The target, UPF0125 protein EXR86_15120 from a Gammaproteobacteria bacterium: MARIDFIEVEIAYAEPSKQYSAQLRVPVGTTVRGVIERARLGEHFPAIDLATNQVGIFGELRDLDALVRAGDRVEIYRPVQCDPKVARRLRGRRIK

The starting design, an 84-residue minibinder: SEELIRKMRQNFEIITNQFEDKKFRREARRIARKMLKNVGDIEKFIDLADELQDVALELLSPEKYAIAINNLEAVEGLVIQLLQ

The site has two parts. Target strands and loops present Phe58, Leu61, Tyr77, Arg78 and Val80 to binder helices 1 and 4. A basic, largely helical stretch of the target presents Arg88, Arg91 and Ile95 to binder helices 3 and 4.

Every structure and binding outcome here is computed, not measured. Each candidate edits the parent, the best binder so far, and is compared with it.

## Candidate 1: Gln18Asn

Per the model, Gln18Asn probably leaves recognition of the target intact. In helix 1, Gln18 only grazes target Phe58 and Gly59. The shorter Asn rests against Phe58 and hydrogen-bonds to its backbone, but the closer contact brings no clear benefit, and the parent stays.

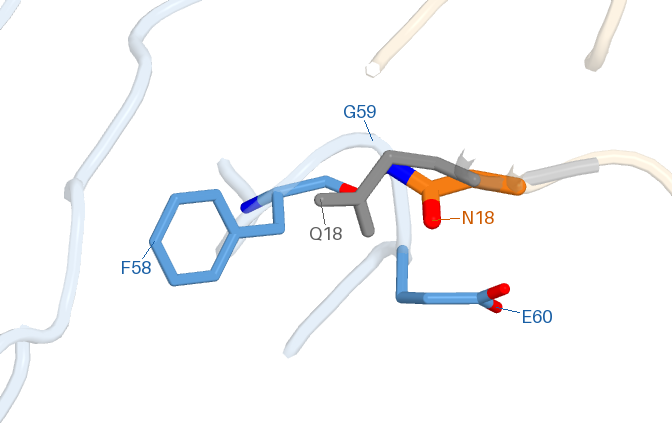
Gln18Asn, with the old side chain in gray, the new in orange, and target Phe58, Gly59 and Glu60 in blue. Here and below, any dashes link polar atoms that lie close in one sampled model; the text follows the consensus of the predictions, so the two can differ.

## Candidate 2: Ile42Leu

With Ile42Leu, predicted affinity is maintained. Ile42, in helix 3, lies against target Ile95, and Leu keeps that contact while also reaching target Gly92. The two hydrophobic isomers seem interchangeable here, and the edit is not kept.

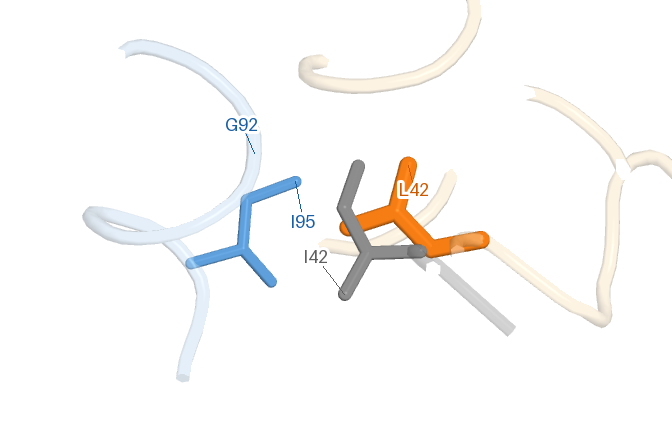
Ile42Leu beside target Gly92 and Ile95.

## Candidate 3: Ile42Gln

Carrying Ile42Gln, the modelled complex appears as stable as the parent's. Gln meets target Gly92 and Ile95 just as Leu does. Since a polar amide serves equally well, this position probably does not require a strongly hydrophobic side chain. The parent stays.

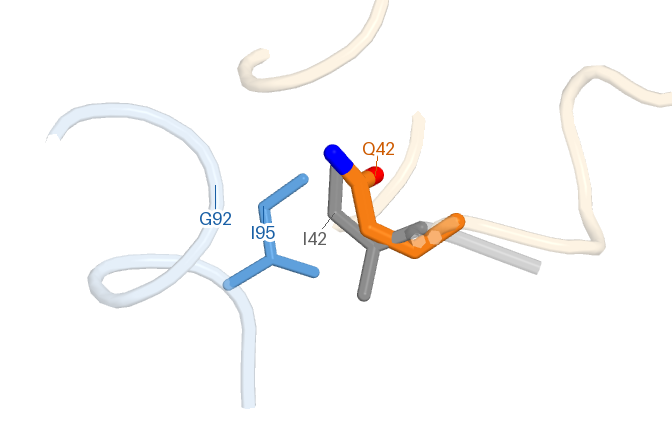
Ile42Gln beside target Gly92 and Ile95.

## Candidate 4: Glu76Met

Glu76Met improves predicted affinity and gives a new parent. In helix 4, Glu76 forms salt bridges with target Arg88 and Arg91, whereas Met has no lasting target contact. Nearby, binder Leu78 now packs against target Gln19, and binder Gln81 hydrogen-bonds to it. The gain may come from these neighbours. Exposed salt bridges can be worth less than they look, because pairing charges costs them some hydration.

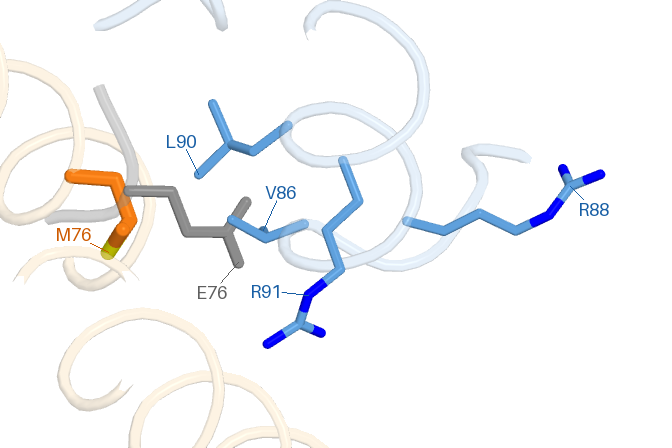
Glu76Met with target Val86, Arg88, Leu90 and Arg91.

## Candidate 5: Phe19Ser

Phe19Ser is predicted to leave the binder gripping more tightly, and it is carried forward. This loop Phe only brushes target Gly59, and Ser makes no persistent contact. Binder Gln18 trades packing against target Phe58 for a hydrogen bond to the Gly59 backbone, while binder Gln10 loses its bond to target Glu10. The benefit looks indirect: a small polar residue may let the loop settle more favorably.

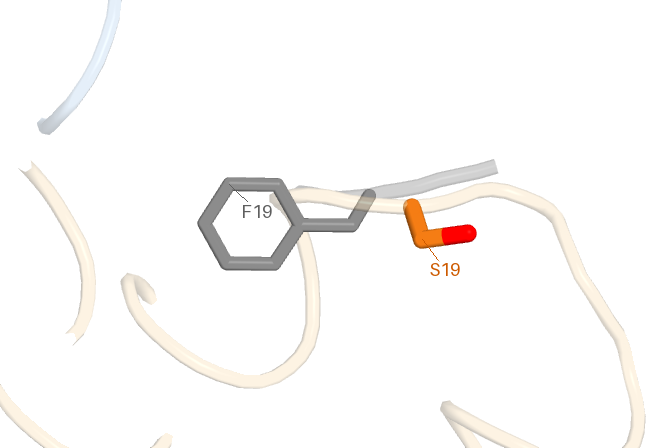
Phe19Ser, with the old binder laid onto the new pose and no target residue near enough to draw.

## Candidate 6: Tyr65Leu

Per the model, Tyr65Leu probably impairs recognition severely. Tyr65, in helix 4, covers target Val80 and Cys82, but Leu reaches only Val80. Binder Lys7, Leu57 and Ile80 also lose target Ser21, Pro84 and Ser17, respectively, although binder Asn71 gains a hydrogen bond to target Arg73. In this parent, the broad ring seems to support packing beyond its own position. Tyr65 stays.

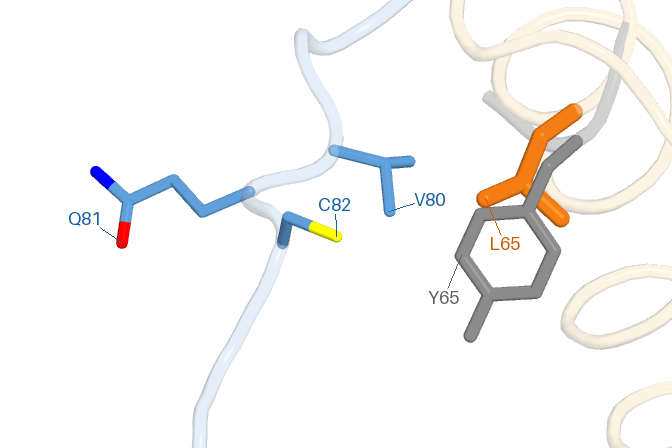
Tyr65Leu against target Val80, Gln81 and Cys82.

## Candidate 7: Met76Asp

With Met76Asp, predicted affinity is greatly worsened, and the parent stays. Met76 has no stable target contact to lose, yet the edited binder cannot be placed reliably on the target. Asp is a poor helix former, which might matter in this parent, but the contacts offer no explanation.

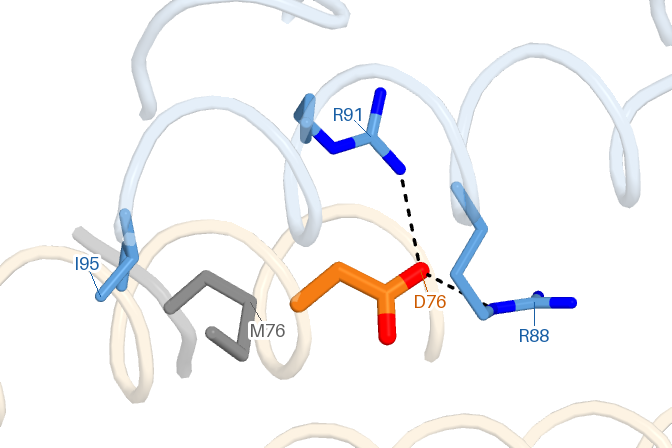
Met76Asp with target Arg88, Arg91 and Ile95.

## Candidate 8: Gln53Arg, Asp54Glu, Ile69Thr

Carrying Gln53Arg, Asp54Glu and Ile69Thr, the modelled complex appears less stable than the parent's. In helix 3, Arg53 loses Gln's faint contact with target Arg88, and neither acid at 54 engages the target. In helix 4, Thr69 gives up Ile's packing against target Val80. The binder shifts, its Leu57 leaving target Pro84 and its Gln10 bonding to target Arg73. Lost hydrophobic packing or added positive charge near a basic surface could be responsible. None of the edits is kept.

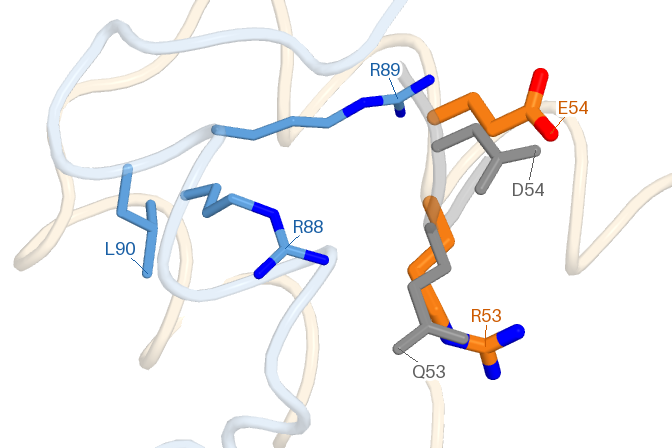
Gln53Arg and Asp54Glu with target Arg88, Arg89 and Leu90.

## Candidate 9: Leu57Phe, Asn70Ser

Together, Leu57Phe and Asn70Ser sharply weaken predicted affinity and are dropped. In the parent, Leu57 of helix 3 sits against target Cys82 and Pro84, while Asn70 of helix 4 lies on target Tyr77 and hydrogen-bonds to the backbone of target Arg78. The candidate has no dependable bound arrangement. Ser may be too short for that bond, or Phe may fit poorly, and the effects cannot be separated.

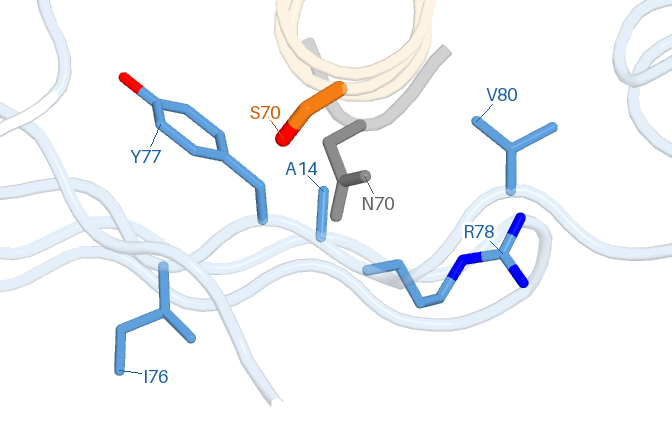
Asn70Ser with target Ala14, Ile76, Tyr77, Arg78 and Val80.

## Candidate 10: Ala74Leu, Met76Asp

Ala74Leu with Met76Asp is expected to tighten binding, and this candidate becomes the parent. In helix 4, Ala74 scarcely reaches target Ala14 and Gln19, whereas Leu packs onto Ala12 and Ala14 of the target strand. Asp76, like Met, has no regular partner. The binder shifts and its Asn71 bonds to target Arg73, while contacts with target Gln19, Ser21 and Pro84 lapse.

Because Met76Asp alone fares badly on the same parent, Leu74 makes the difference, plausibly by filling the space over the small target alanines.

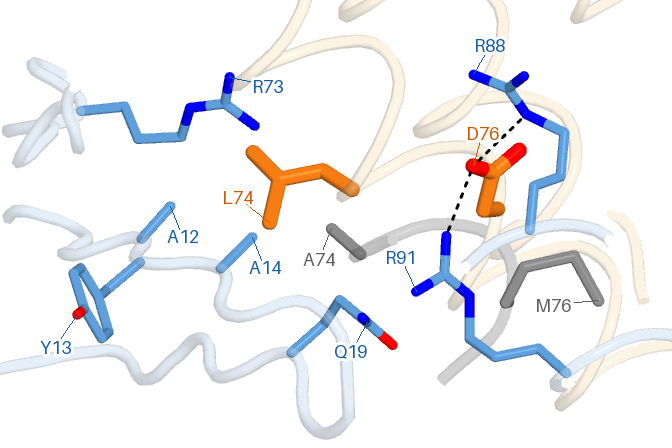
Ala74Leu and Met76Asp with target residues including Ala12, Ala14, Arg88 and Arg91.

## Candidate 11: Pro62Lys, Leu74Ala, Asp76Glu

Per the model, Pro62Lys, Leu74Ala and Asp76Glu together probably impair recognition. Position 62, in helix 4, stays off the target, and Ala74 surrenders the packing on target Ala12 and Ala14. In a shifted pose, Glu76 forms salt bridges with target Arg91 and Arg94, and helix 3 gains packing on target Arg91 and Ile95. These additions may fail to repay the loss of Leu74, though no edit is isolated. The parent stays.

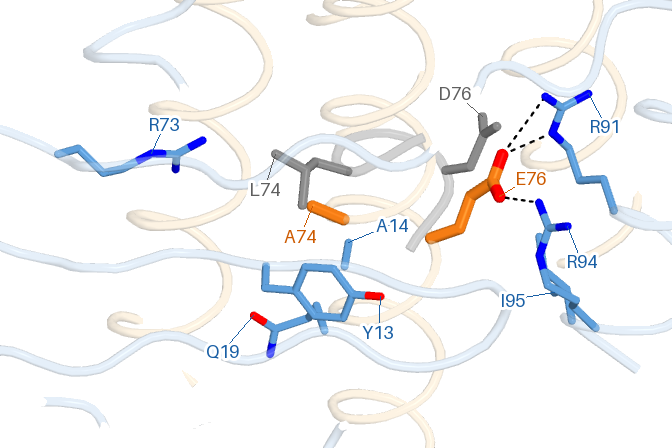
Leu74Ala and Asp76Glu with target residues including Ala14, Gln19, Arg91 and Arg94.

## Candidate 12: Glu73Gly, Ile80Leu

With Glu73Gly and Ile80Leu, both in helix 4, predicted affinity is worsened. Glu73 pairs with target Arg78, while Gly merely skims target Ala14 and Gln19. Neither residue at binder position 80 holds a target contact. The lost salt bridge and glycine's tendency to loosen helices are plausible causes, and both edits are dropped.

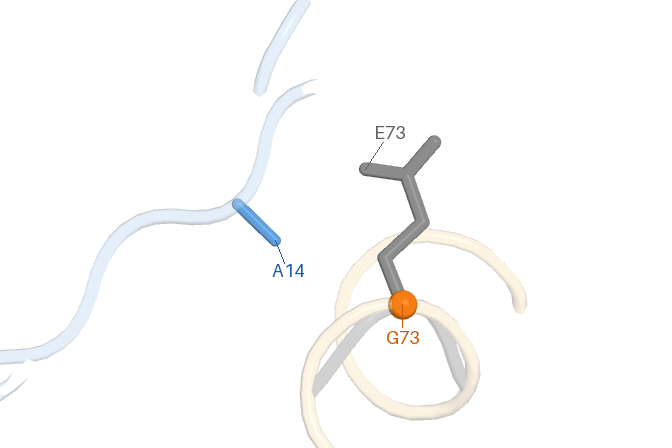
Glu73Gly near target Ala14, with the old binder laid onto the new pose.

## Candidate 13: Ser19Phe

Carrying Ser19Phe, the modelled complex appears less stable than the parent's, so Ser stays. Neither loop residue engages the target, and binder Glu43 even gains a salt bridge to target Lys96. The contacts do not explain the result, but it agrees with candidate 5.

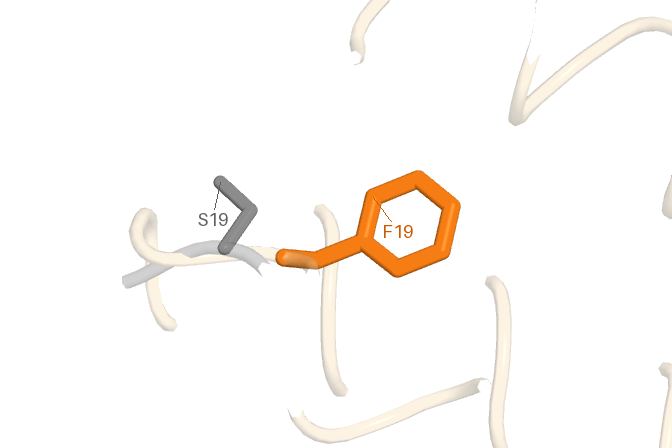
Ser19Phe, with no target residue near enough to draw.

## Candidate 14: Gln53Leu, Ile67Leu, Gly77Leu

Gln53Leu, Ile67Leu and Gly77Leu greatly weaken predicted affinity, leaving the binder without a trustworthy placement. In the parent, Gln53 and Gly77 only graze target Asp83 and Gln19, respectively, while Ile67 of helix 4 nestles against target Gly59, Leu61 and Tyr77. Altered branching at 67 or crowding at 77 could disturb the fit. The parent stays.

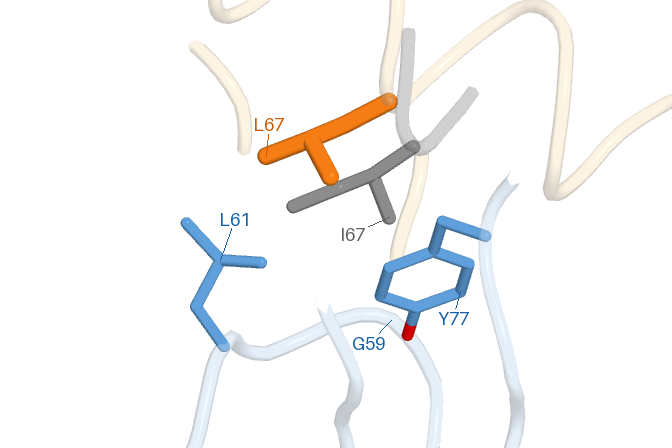
Ile67Leu with target Gly59, Leu61 and Tyr77.

## Candidate 15: Asn70Tyr, Leu72Trp, Glu73Tyr

Asn70Tyr, Leu72Trp and Glu73Tyr are predicted to leave binding far looser and are dropped. Tyr70 spreads over target residues 12 to 14 and 75 to 77, bonding to the backbone of Ala12 and Tyr13. Binder Tyr73 lies along target Ala14, Glu15 and Pro16, and binder position 72, previously unengaged, just reaches target Arg88. However, the backbone hydrogen bond and salt bridge to target Arg78 vanish. Broad aromatic contact seems a poor substitute for these specific polar interactions.

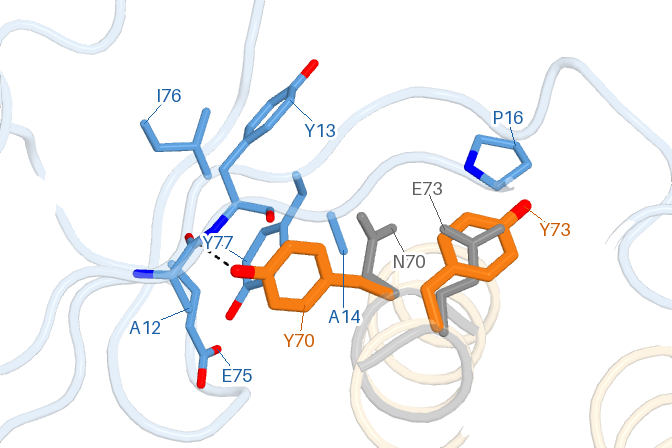
Asn70Tyr and Glu73Tyr with target residues including Ala12, Tyr13, Pro16 and Tyr77.

## Candidate 16: Lys7His, Ala66Ile, Asp76Leu

Per the model, Lys7His, Ala66Ile and Asp76Leu probably impair recognition. In helix 1, His7 loses Lys's salt bridge to target Glu10. In helix 4, Ala66 sits against target Val80, yet the larger Ile only brushes that area. Leu76 and binder Gln53 now lean on target Arg88, and binder Glu73 switches from target Arg78 to Arg88. Any of these changes could contribute, and the parent stays.

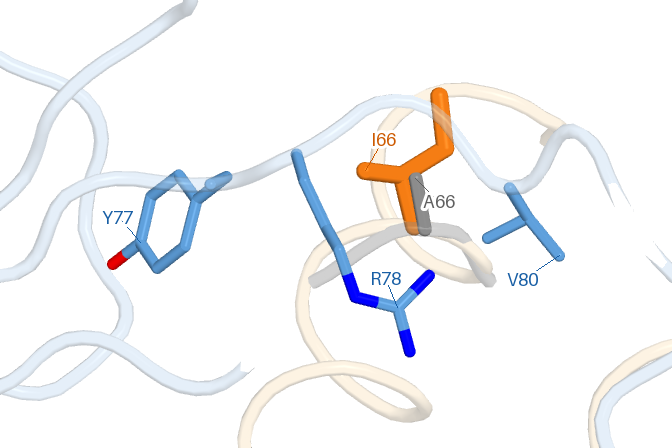
Ala66Ile beside target Tyr77, Arg78 and Val80.

## Candidate 17: Ile46Asp, Leu74Trp

With Ile46Asp and Leu74Trp, predicted affinity is worsened. In helix 3, the unengaged Ile46 becomes an Asp that meets target Arg88 and Arg89 and pairs with Arg91. Trp74 keeps target Ala12 and Ala14 and extends to target Gln19, Ser21 and Arg73. Despite the wider contact, Trp may be too bulky, or Asp may destabilize its helix. Neither is kept.

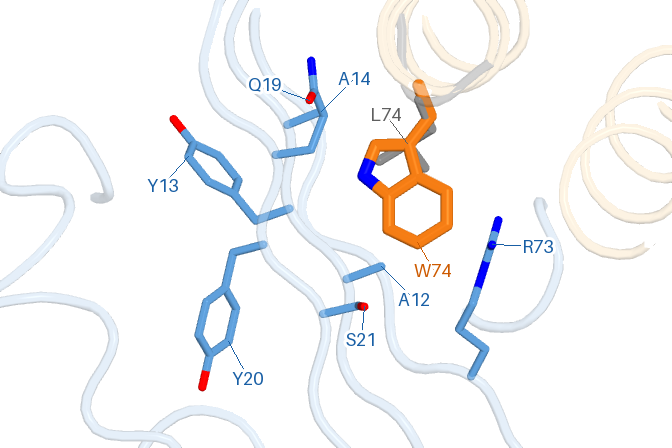
Leu74Trp with target residues including Ala12, Ala14, Gln19, Ser21 and Arg73.

## Candidate 18: Ile42Ala, Leu57Tyr, Tyr65Leu

Carrying Ile42Ala, Leu57Tyr and Tyr65Leu, the modelled complex appears more stable than the parent's, and all three edits are kept. Where Leu57 has no settled contact, Tyr packs against target Val80 and Pro84 and hydrogen-bonds to the backbone of target Gln81. Leu65 retains target Val80. Ala42 lightly touches target Ile95, which binder Phe45 and Ile46 now cover, with Ile46 also reaching target Arg91.

Tyr65Leu alone is very costly in candidate 6. Here Tyr57 may take over the aromatic role, though the parent also differs and no edit can be credited alone.

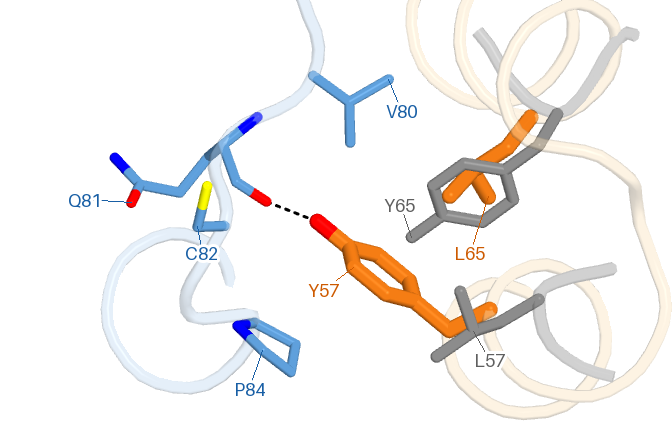
Leu57Tyr and Tyr65Leu with target Val80, Gln81, Cys82 and Pro84.

## Candidate 19: Gly77Glu

Gly77Glu sharply weakens predicted affinity and is dropped. Gly77, in helix 4, just skirts target Gln19 and Arg94. Glu presses on Gln19 and forms a salt bridge with Arg94, but binder Leu74 loses its own contact with Gln19. A sizeable side chain here may hinder the helix's close approach, which would also fit candidate 14.

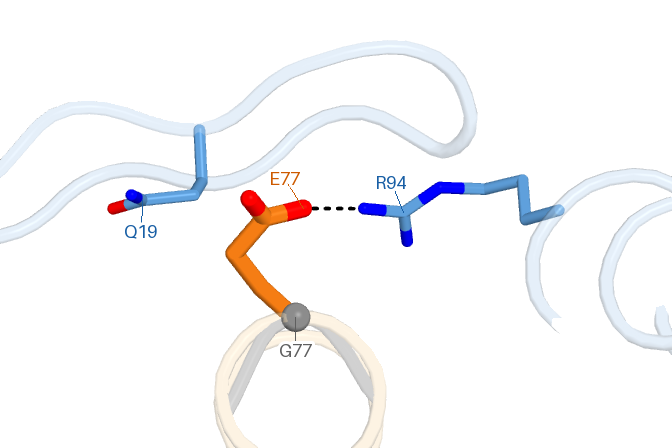
Gly77Glu with target Gln19 and Arg94.

The best design overall is candidate 18: SEELIRKMRQNFEIITNQSEDKKFRREARRIARKMLKNVGDAEKFIDLADELQDVAYELLSPEKLAIAINNLELVDGLVIQLLQ

It differs from the start by Phe19Ser, Ile42Ala, Leu57Tyr, Tyr65Leu, Ala74Leu and Glu76Asp. It is predicted to bind far better, with a confidently modelled interface.

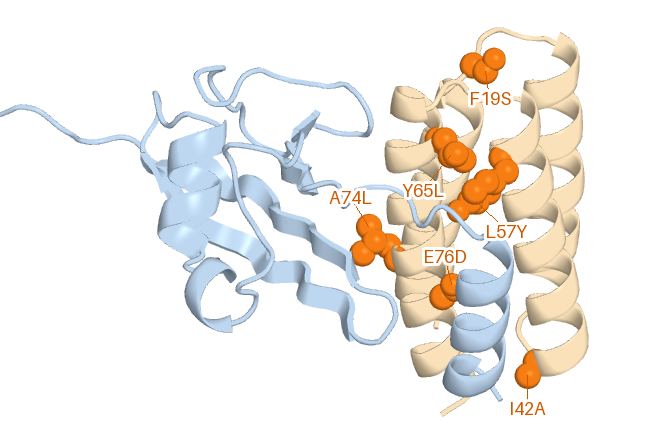
The whole final complex, with the target in pale blue, the binder in pale orange, and side chains that differ from the start as orange spheres.

The predictions favor an interface centred on binder helix 4. It uses a branched hydrophobic Ile67 against target Gly59, Leu61 and Tyr77, and a medium-sized hydrophobic Leu74 over target Ala12 and Ala14. The amide of binder Asn70 and the acid of Glu73 hold the backbone and side chain of target Arg78. Support for positions 67, 70 and 73 comes from combined edits and is less certain.

Around this core, the predictions favor a tyrosine near target Val80, from binder position 57 or 65, and Ser over Phe at binder position 19. Binder Phe45 and Ile46 supply hydrophobic cover for target Ile95, and binder Asp50, Asp54 and Asp76 meet the target's Arg88 and Arg91, though Asp76 is favored only alongside Leu74. Binder position 42 is tolerant. The predictions argue against enlarging Gly77, loading positions 70 to 74 with aromatics, or adding salt bridges at the expense of close packing on the target strand.